Client: The target is a DNA-binding protein from Mycobacteriaceae: MTHSPEYESLKHASNRTGISVWTLREKIASGELRAYRFSDKPGAAIRVRRVDVDALFKPVIPDTIYAGQRRK

The starting antibody Fv is: VH: EVQLVESGGGLVQPGGSLRLSCAASGFTVGDYIIHWVRQAPGKGLEWVASIAVFIEFISYADSVKGRFTISADTSKNTAYLQMNSLRAEDTAVYYCARVTYRYTPYSGWVPIFDYWGQGTLVTVSS VL: DIQMTQSPSSLSASVGDRVTITCRASQSISSKLAWYQQKPGKAPKLLIYSASSLQSGVPSRFSGSRSGTDFTLTISSLQPEDFATYYCQQSYQFPRITFGQGTKVEIK

Computed backbone of the complex, before any changes:
């Protein structure tokens, strides 16, 4: 059985998405991307959620322009 | 009882060097972003450099890039600003400040400076 | 860099006055603006974050608002302890931040 990890390293996220590790760190610093650690100890490895990294991508043309007012 | 205390300021000649320290207490310096912000006498505030050990992140203002180096020693719970090739325009009070985040419904997590040190004066003069 | 232009650069007011300070960003910064108060010889103190959110421990006479790229700090009834210099600060390009040049509020 194969699972996609919910949490991933910055290197894995970078390889998966093409976003540089430097850019991912910058997004964490700005608060746009939330970082997690699995331990409270100093130096514990940090992870990011896969879905939060994917959410950094925005459509170039908003769906609302194509769909008009498609909310209910 | 979060505190930040800057030290290491003083009088230095142009071209000289100084190292500023930002000693933290009440929190672990390696877990937060630390900013250095300076204020020239009678002038406004200017960002200088930032360090976030926990994400291996460092950033510099263009005016200091290549001359200043920010670092931290987590065993001493202290951030540092090494200032080389000092110029008259570097004369300022230097503050260190801690960054934290507040959640807002419209902007998500936004960074703020919740604690500042009292500053240390650097004077660059012949 | 995003420029933040404050006005006025200084003002004189009496205790009890309503004081308004404005800050204009050179481009859209969403609501990613903070207001700080600074008294002589002291570090800045956060008043307002995210344009309109009041920081804990800050009196309710302080409020902030946004209209496009124009931001306003209002002190509804000036108190003696409010004579200080006020700075706006953008965090849209965080960690690259920019401050306005400041507004000095003085006793009339």
């Amino acid at each position: 059985m194969t699972h996609s990890p919910e949490y991933e390293s910055l290197k894995h996220a970078s390889n998966r998405t093409g976003i540089s590790v430097w850019t991912l760190r910058e997004k964490i610093a700005s608060g746009e991307l939330r970082a997690y650690r699995f331990s409270d100890k100093p130096g514990a490895a940090i992870r990011v959620r896969r879905v939060d990294v994917d959410a950094l991508f925005k459509p170039v043309i908003p769906d609302t322009i194509y769909a008009g007012q498609r909310r209910k | 009882e979060v505190q930040l205390v800057e030290s290491g300021g003083g009088l230095v000649q142009p071209g000289g060097s100084l190292r500023l320290s930002c000693a933290a207490s009440g929190f672990t310096v390696g877990d937060y972003i630390i900013h250095w912000v300076r204020q020239a006498p009678g002038k406004g505030l200017e960002w200088v450099a930032s360090i976030a050990v926990f994400i291996e992140f460092i950033s510099y203002a263009d005016s200091v890039k290549g001359r200043f180096t920010i670092s931290a020693d987590t065993s001493k719970n202290t951030a540092y600003l090494q200032m080389n090739s000092l110029r008259a325009e570097d004369t300022a009070v230097y503050y260190c400040a801690r960054v934290t985040y507040r959640y807002t419904p419209y902007s998500g997590w936004v960074p703020i400076f919740d604690y500042w040190g009292q500053g240390t004066l650097v004077t660059v003069s012949s | 860099d995003i420029q933040m232009t404050q006005s006025p650069s200084s003002l004189s007011a009496s205790v009890g006055d309503r004081v308004t300070i404005t800050c204009r960003a050179s481009q859209s910064i969403s609501s990613k603006l903070a207001w700080y108060q600074q008294k002589p010889g002291k570090a800045p103190k956060l008043l307002i974050y995210s344009a309109s959110s009041l920081q804990s421990g800050v009196p309710s006479r302080f409020s902030g608002s946004r209209s496009g790229t124009d931001f306003t700090l209002t002190i509804s009834s000036l108190q003696p302890e409010d004579f200080a210099t006020y700075y706006c600060q953008q965090s849209y390009q965080f960690p690259r931040i920019t401050f306005g040049q400041g507004t000095k509020v003085e006793i009339k």

Consultant: All structures and binding effects here, however plausible, are predictions rather than measurements.

Client: Numbering each chain sequentially, what about HC phenylalanine 57 to tryptophan with LC phenylalanine 94 to leucine?

Consultant: This candidate is predicted to destabilize the complex, so the start remains the running best. HC Phe57 lies against target Arg25, Glu26 and Ala29, and LC Phe94 against Ala29 and Ser30. The new side chains cannot be placed reliably, leaving the cause open.

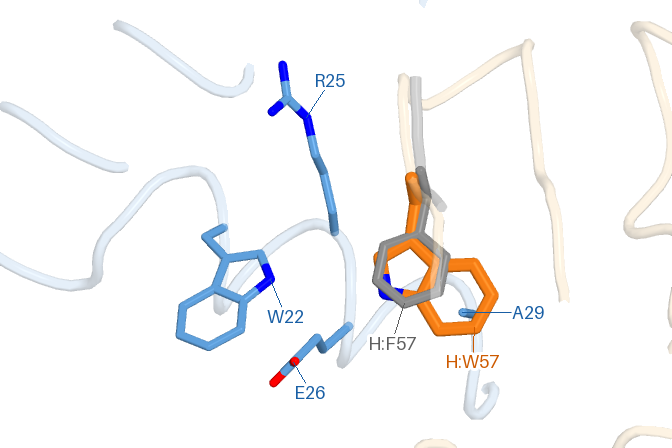
HC phenylalanine 57 to tryptophan, with the old side chain gray, the new orange, and target Trp22, Arg25, Glu26 and Ala29 blue. Here and below, any dashes link polar atoms that lie close in one sampled model; a bond that most other predictions lack is treated as absent in the text.

Client: And HC glutamate 56 to aspartate with HC tyrosine 101 to serine?

Consultant: Strong destabilization is predicted. HC Glu56 forms a salt bridge with target Arg25, while HC Tyr101 covers target Ala29 and Gly31 and hydrogen-bonds to the Ala29 backbone. The new geometry is uncertain, but serine may be too short to do likewise.

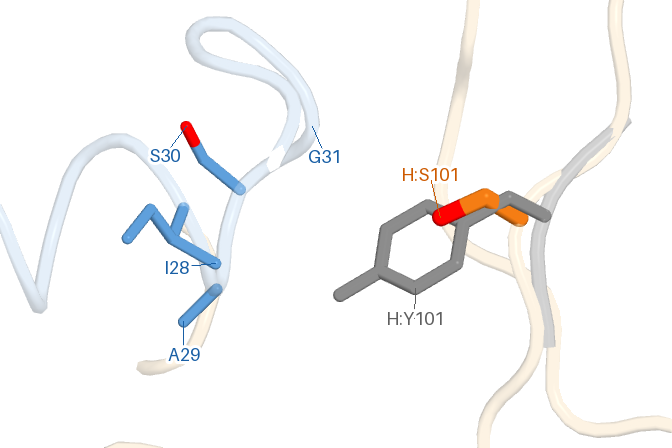
HC tyrosine 101 to serine, overlaid on the earlier pose beside target Ala29 and Gly31.

Client: What about HC tyrosine 101 to phenylalanine with LC phenylalanine 94 to leucine?

Consultant: The pair is predicted to destabilize the complex. Phenylalanine lacks the hydroxyl that probably bonds to target Ala29, though without a dependable structure I cannot separate that from the LC replacement.

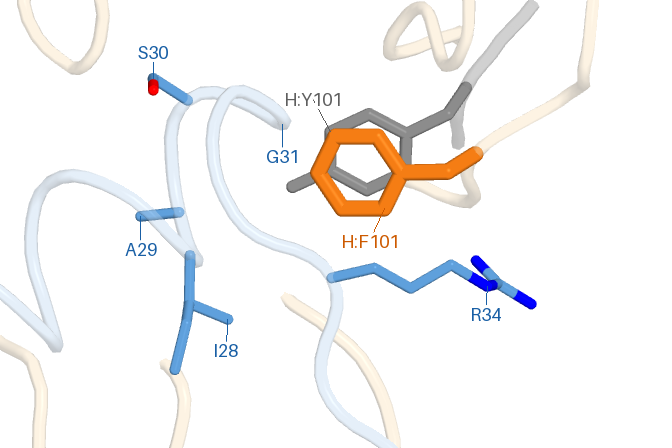
HC tyrosine 101 to phenylalanine near target Ile28, Ala29 and Gly31.

Client: HC phenylalanine 54 to lysine with HC phenylalanine 57 to methionine?

Consultant: These are predicted to destabilize it severely. HC Phe54 grazes target Arg37 and Ile46, so lysine might meet charge repulsion, while methionine removes the ring against the target helix. No trustworthy pose settles the matter.

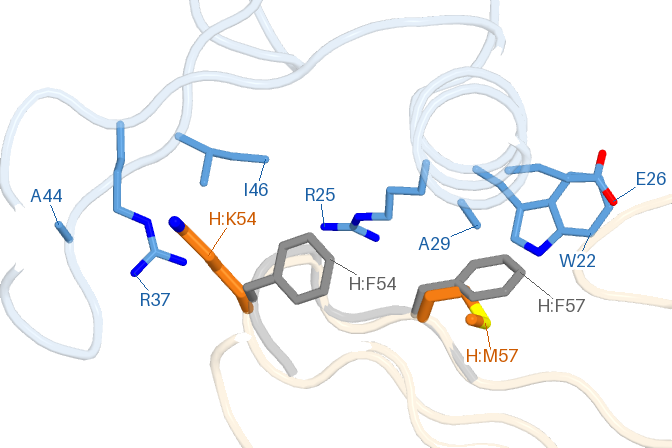
HC phenylalanine 54 to lysine and phenylalanine 57 to methionine, overlaid on the earlier pose near target Arg25 and Arg37.

Client: How do HC tryptophan 109 to tyrosine and HC proline 111 to histidine fare?

Consultant: The prediction is destabilization. In CDR-H3, HC Trp109 rests on target Gly31 and Arg34, and HC Pro111 on Ser30. Either fit could suffer, but the resulting arrangement is unclear.

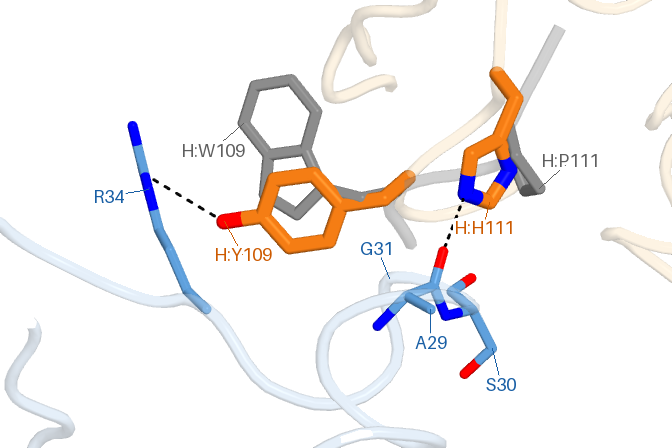
HC tryptophan 109 to tyrosine and proline 111 to histidine near target Ser30, Gly31 and Arg34.

Client: And HC isoleucine 55 to tyrosine with HC tyrosine 101 to valine?

Consultant: They are predicted to destabilize the complex greatly. HC Ile55 nestles among target Arg25, Ile28, Ala29 and Ile46, its backbone hydrogen-bonding to Arg25. Tyrosine may crowd that site, and valine offers no hydroxyl at 101, though the pose is unresolved.

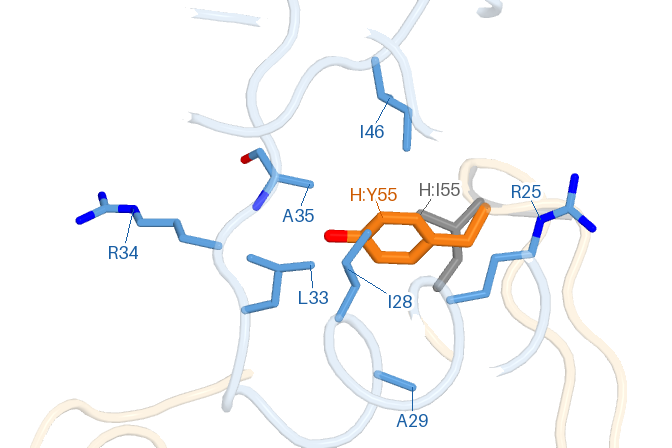
HC isoleucine 55 to tyrosine, overlaid on the earlier pose among target Arg25, Ile28 and Ile46.

Client: What of HC isoleucine 33 to asparagine with HC glutamate 56 to aspartate?

Consultant: This candidate is predicted to stabilize the complex and becomes the running best. HC Ile33's packing on target Ala29 and HC Glu56's salt bridge to target Arg25 both dwindle to glancing contacts, which does not explain the gain.

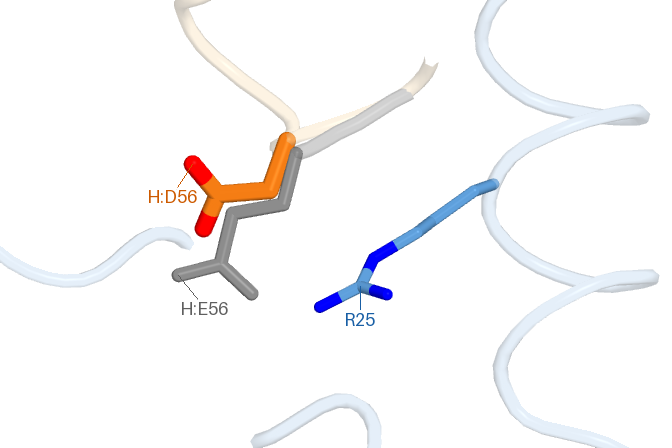
HC glutamate 56 to aspartate beside target Arg25.

Client: HC tyrosine 101 to arginine with HC proline 111 to alanine?

Consultant: A large destabilization is predicted. Both original rings sit where the target helix ends, around Ala29 to Gly31. Flexible, charged arginine and small alanine may fit there poorly, although their placement is uncertain.

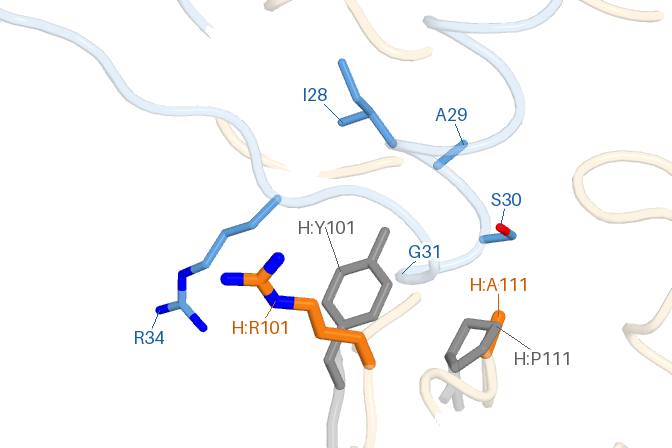
HC tyrosine 101 to arginine and proline 111 to alanine, overlaid on the earlier pose near target Ala29 and Ser30.

Client: How about HC aspartate 31 to tryptophan with HC phenylalanine 54 to tyrosine?

Consultant: Together they are predicted to stabilize the complex, and both carry forward. HC Trp31 trades a salt bridge with target Arg37 for packing across Arg37, Ala44 and Ile46, plausibly burying more nonpolar surface. HC Tyr54 only brushes target Ile28 and Ile46, while HC Tyr101 gains a hydrogen bond to the Ile28 backbone.

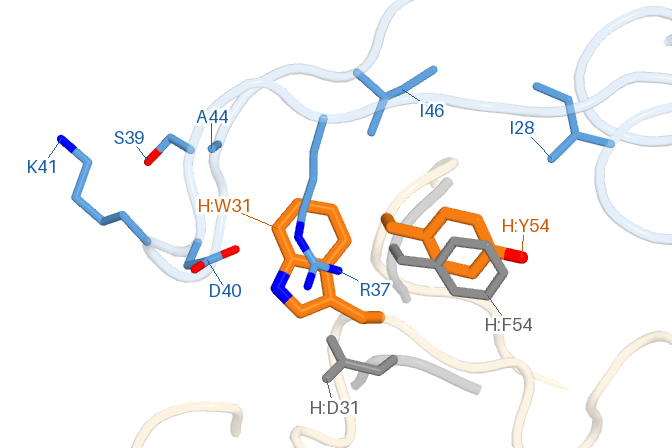
HC aspartate 31 to tryptophan and phenylalanine 54 to tyrosine near target Arg37, Ala44 and Ile46.

Client: Then HC tyrosine 54 to histidine with HC valine 110 to isoleucine?

Consultant: That is predicted to destabilize the complex sharply. HC Tyr54 touches the target only lightly, HC Val110 has no consistent contact, and no reliable pose emerges, so the contacts leave this unexplained.

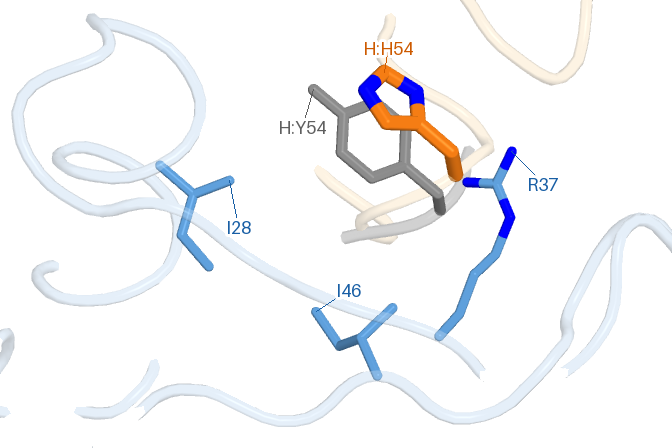
HC tyrosine 54 to histidine near target Ile28, Arg37 and Ile46.

Client: And HC valine 110 to serine with HC proline 111 to tyrosine?

Consultant: Marked destabilization is predicted. HC Tyr111 loses most of proline's contact with target Ser30, and HC Tyr101 loses its bond to target Ile28, despite some new packing elsewhere. HC position 110 still makes no lasting contact, so any effect there may involve loop shape.

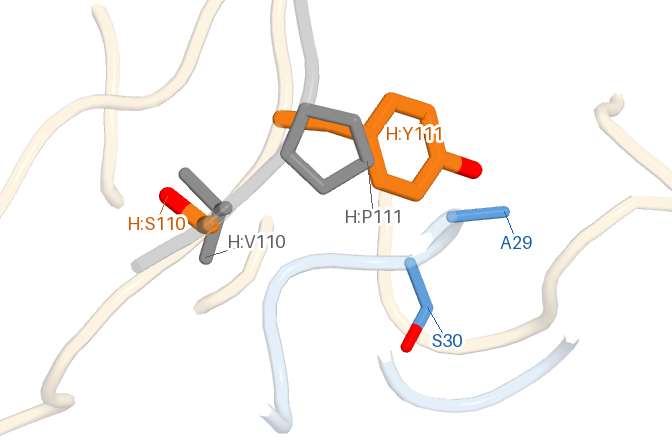
HC valine 110 to serine and proline 111 to tyrosine, with target Ala29 and Ser30.

Client: What about HC phenylalanine 57 to leucine with LC phenylalanine 94 to alanine?

Consultant: Predicted to stabilize the complex, this becomes the running best. HC Leu57 keeps target Arg25 and Glu26 and adds Trp22. LC Ala94 keeps target Ser30, LC Pro95 takes over Ala29, and HC Tyr54 settles against target Ile28. Smaller side chains may let the helix seat better.

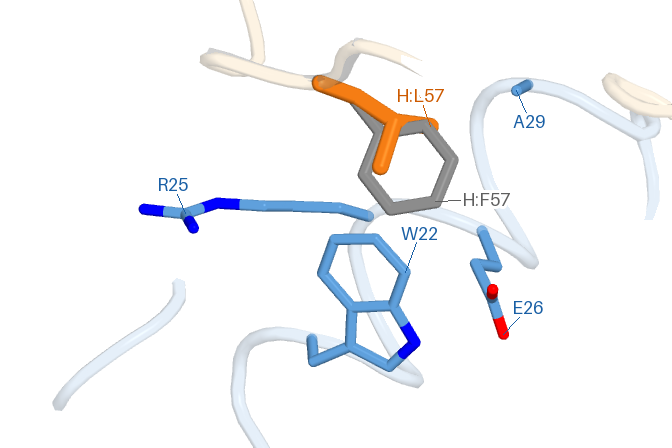
HC phenylalanine 57 to leucine beside target Trp22, Arg25 and Glu26.

Client: HC leucine 57 to phenylalanine with LC proline 95 to serine?

Consultant: Predicted stability is essentially unchanged, so the running best stays. HC Phe57 adds target Ala29, and LC Ser95 swaps Ala29 packing for a hydrogen bond to target Glu26. HC Asp56 gains packing on target Arg25 as HC Tyr54 loses it on Ile28, so the changes may cancel.

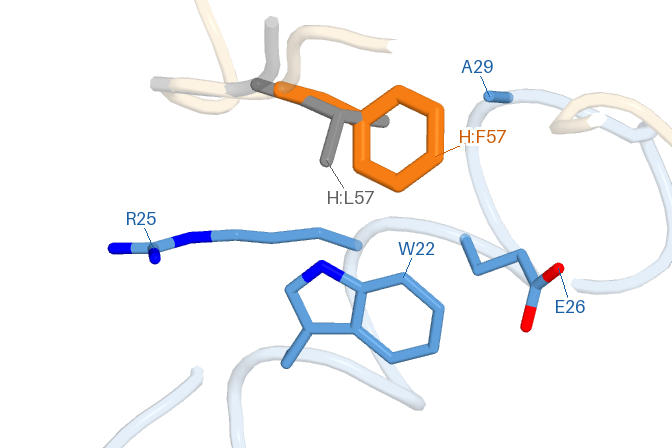
HC leucine 57 to phenylalanine beside target Trp22, Glu26 and Ala29.

Client: How do HC tyrosine 101 to phenylalanine and HC proline 111 to asparagine fare?

Consultant: They are predicted to destabilize the complex heavily. HC Phe101 still packs but loses the hydrogen bonds to the target's Ile28 and Ala29 backbone. HC Tyr54 and Trp109 also lose target Ile46 and Arg34, respectively. New bonds from HC Asn111 and Asn33 to the Ala29 backbone apparently cannot compensate.

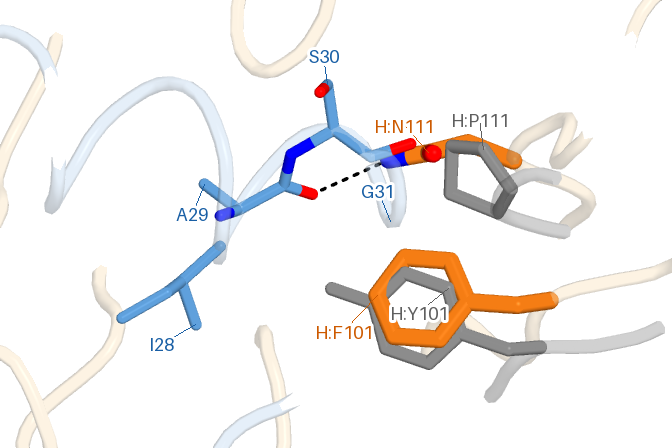
HC tyrosine 101 to phenylalanine and proline 111 to asparagine beside target Ile28 through Gly31.

Client: And HC tyrosine 106 to serine with LC lysine 32 to arginine?

Consultant: Stabilization is predicted, and both replacements are kept. LC Lys32 merely skims target Glu32, whereas arginine hydrogen-bonds to the target's Ser30 backbone. That may outweigh HC Tyr54's lost packing on target Ile28. Neither residue at HC 106 makes steady contact, though an indirect contribution is possible.

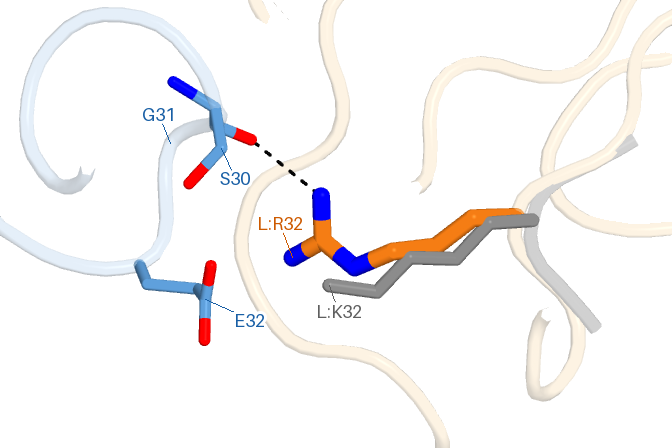
LC lysine 32 to arginine near target Ser30, Gly31 and Glu32.

Client: What of HC asparagine 33 to valine with HC isoleucine 55 to threonine?

Consultant: This candidate is predicted to destabilize the complex strongly. Smaller, more polar HC Thr55 keeps its backbone bond but loses target Ala29 and Ile46. HC Val33 gives up a faint Ala29 contact, and a salt bridge that HC Asp56 makes to target Arg25 in the running best disappears.

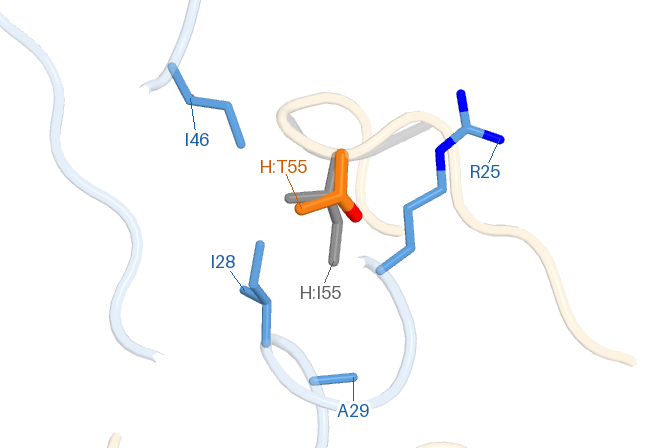
HC isoleucine 55 to threonine among target Arg25, Ile28, Ala29 and Ile46.

Client: HC tryptophan 31 to aspartate with HC tryptophan 109 to tyrosine?

Consultant: The complex is predicted to be destabilized. HC Asp31 regains the salt bridge to target Arg37 but surrenders tryptophan's broad packing. HC Tyr109 keeps its contacts and adds a hydrogen bond to target Arg34. The polar gains seem not to repay the lost surface.

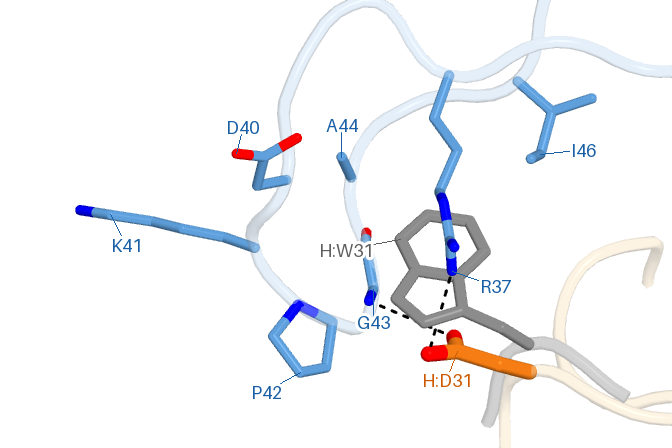
HC tryptophan 31 to aspartate near target Arg37, Ala44 and Ile46.

Client: And HC tyrosine 54 to phenylalanine with HC isoleucine 55 to leucine?

Consultant: These are predicted to destabilize the complex. Both positions lose their packing against target Ile46, suggesting that precise shape matters here as well as hydrophobicity.

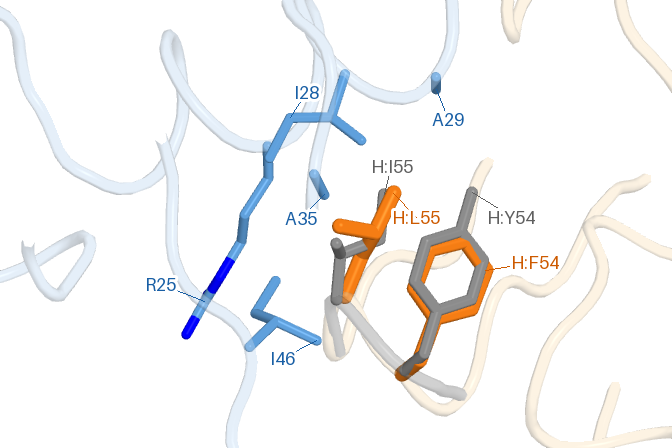
HC tyrosine 54 to phenylalanine and isoleucine 55 to leucine near target Ile28 and Ile46.

Client: Which design is best overall?

Consultant: The one carrying HC Trp31, Asn33, Tyr54, Asp56, Leu57 and Ser106 with LC Arg32 and Ala94. It has a confidently modelled interface and is predicted to form a far more stable complex than the start: VH: EVQLVESGGGLVQPGGSLRLSCAASGFTVGWYNIHWVRQAPGKGLEWVASIAVYIDLISYADSVKGRFTISADTSKNTAYLQMNSLRAEDTAVYYCARVTYRYTPSSGWVPIFDYWGQGTLVTVSS VL: DIQMTQSPSSLSASVGDRVTITCRASQSISSRLAWYQQKPGKAPKLLIYSASSLQSGVPSRFSGSRSGTDFTLTISSLQPEDFATYYCQQSYQAPRITFGQGTKVEIK

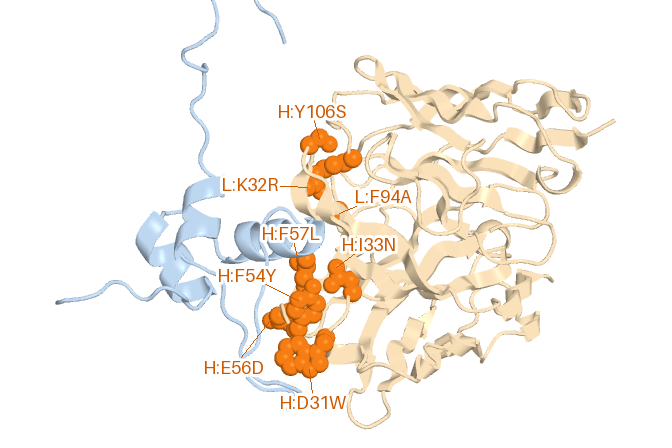
The whole final complex, with the target pale blue, the binder pale orange and replaced side chains as orange spheres.

Client: So what does this target want from a binder?

Consultant: The predictions favor close packing along the target helix and hydrogen bonds to the backbone at its end. HC Ile55 supplies a branched hydrophobe among target Ile28, Ala29 and Ile46, HC Tyr101 a ring with a hydroxyl for the Ile28 and Ala29 backbone, and LC Arg32 a long donor for target Ser30.

They also favor aromatics at HC 31 and 54 near target Ile46, HC Trp109 over target Gly31 and Arg34, HC Asp56 beside target Arg25, and compact side chains at HC 57, HC 111 and LC 94. They argue against replacing HC Ile55, Tyr101, Val110 or Pro111, or putting lysine or histidine at HC 54. Because the replacements come in pairs, each individual preference remains an inference.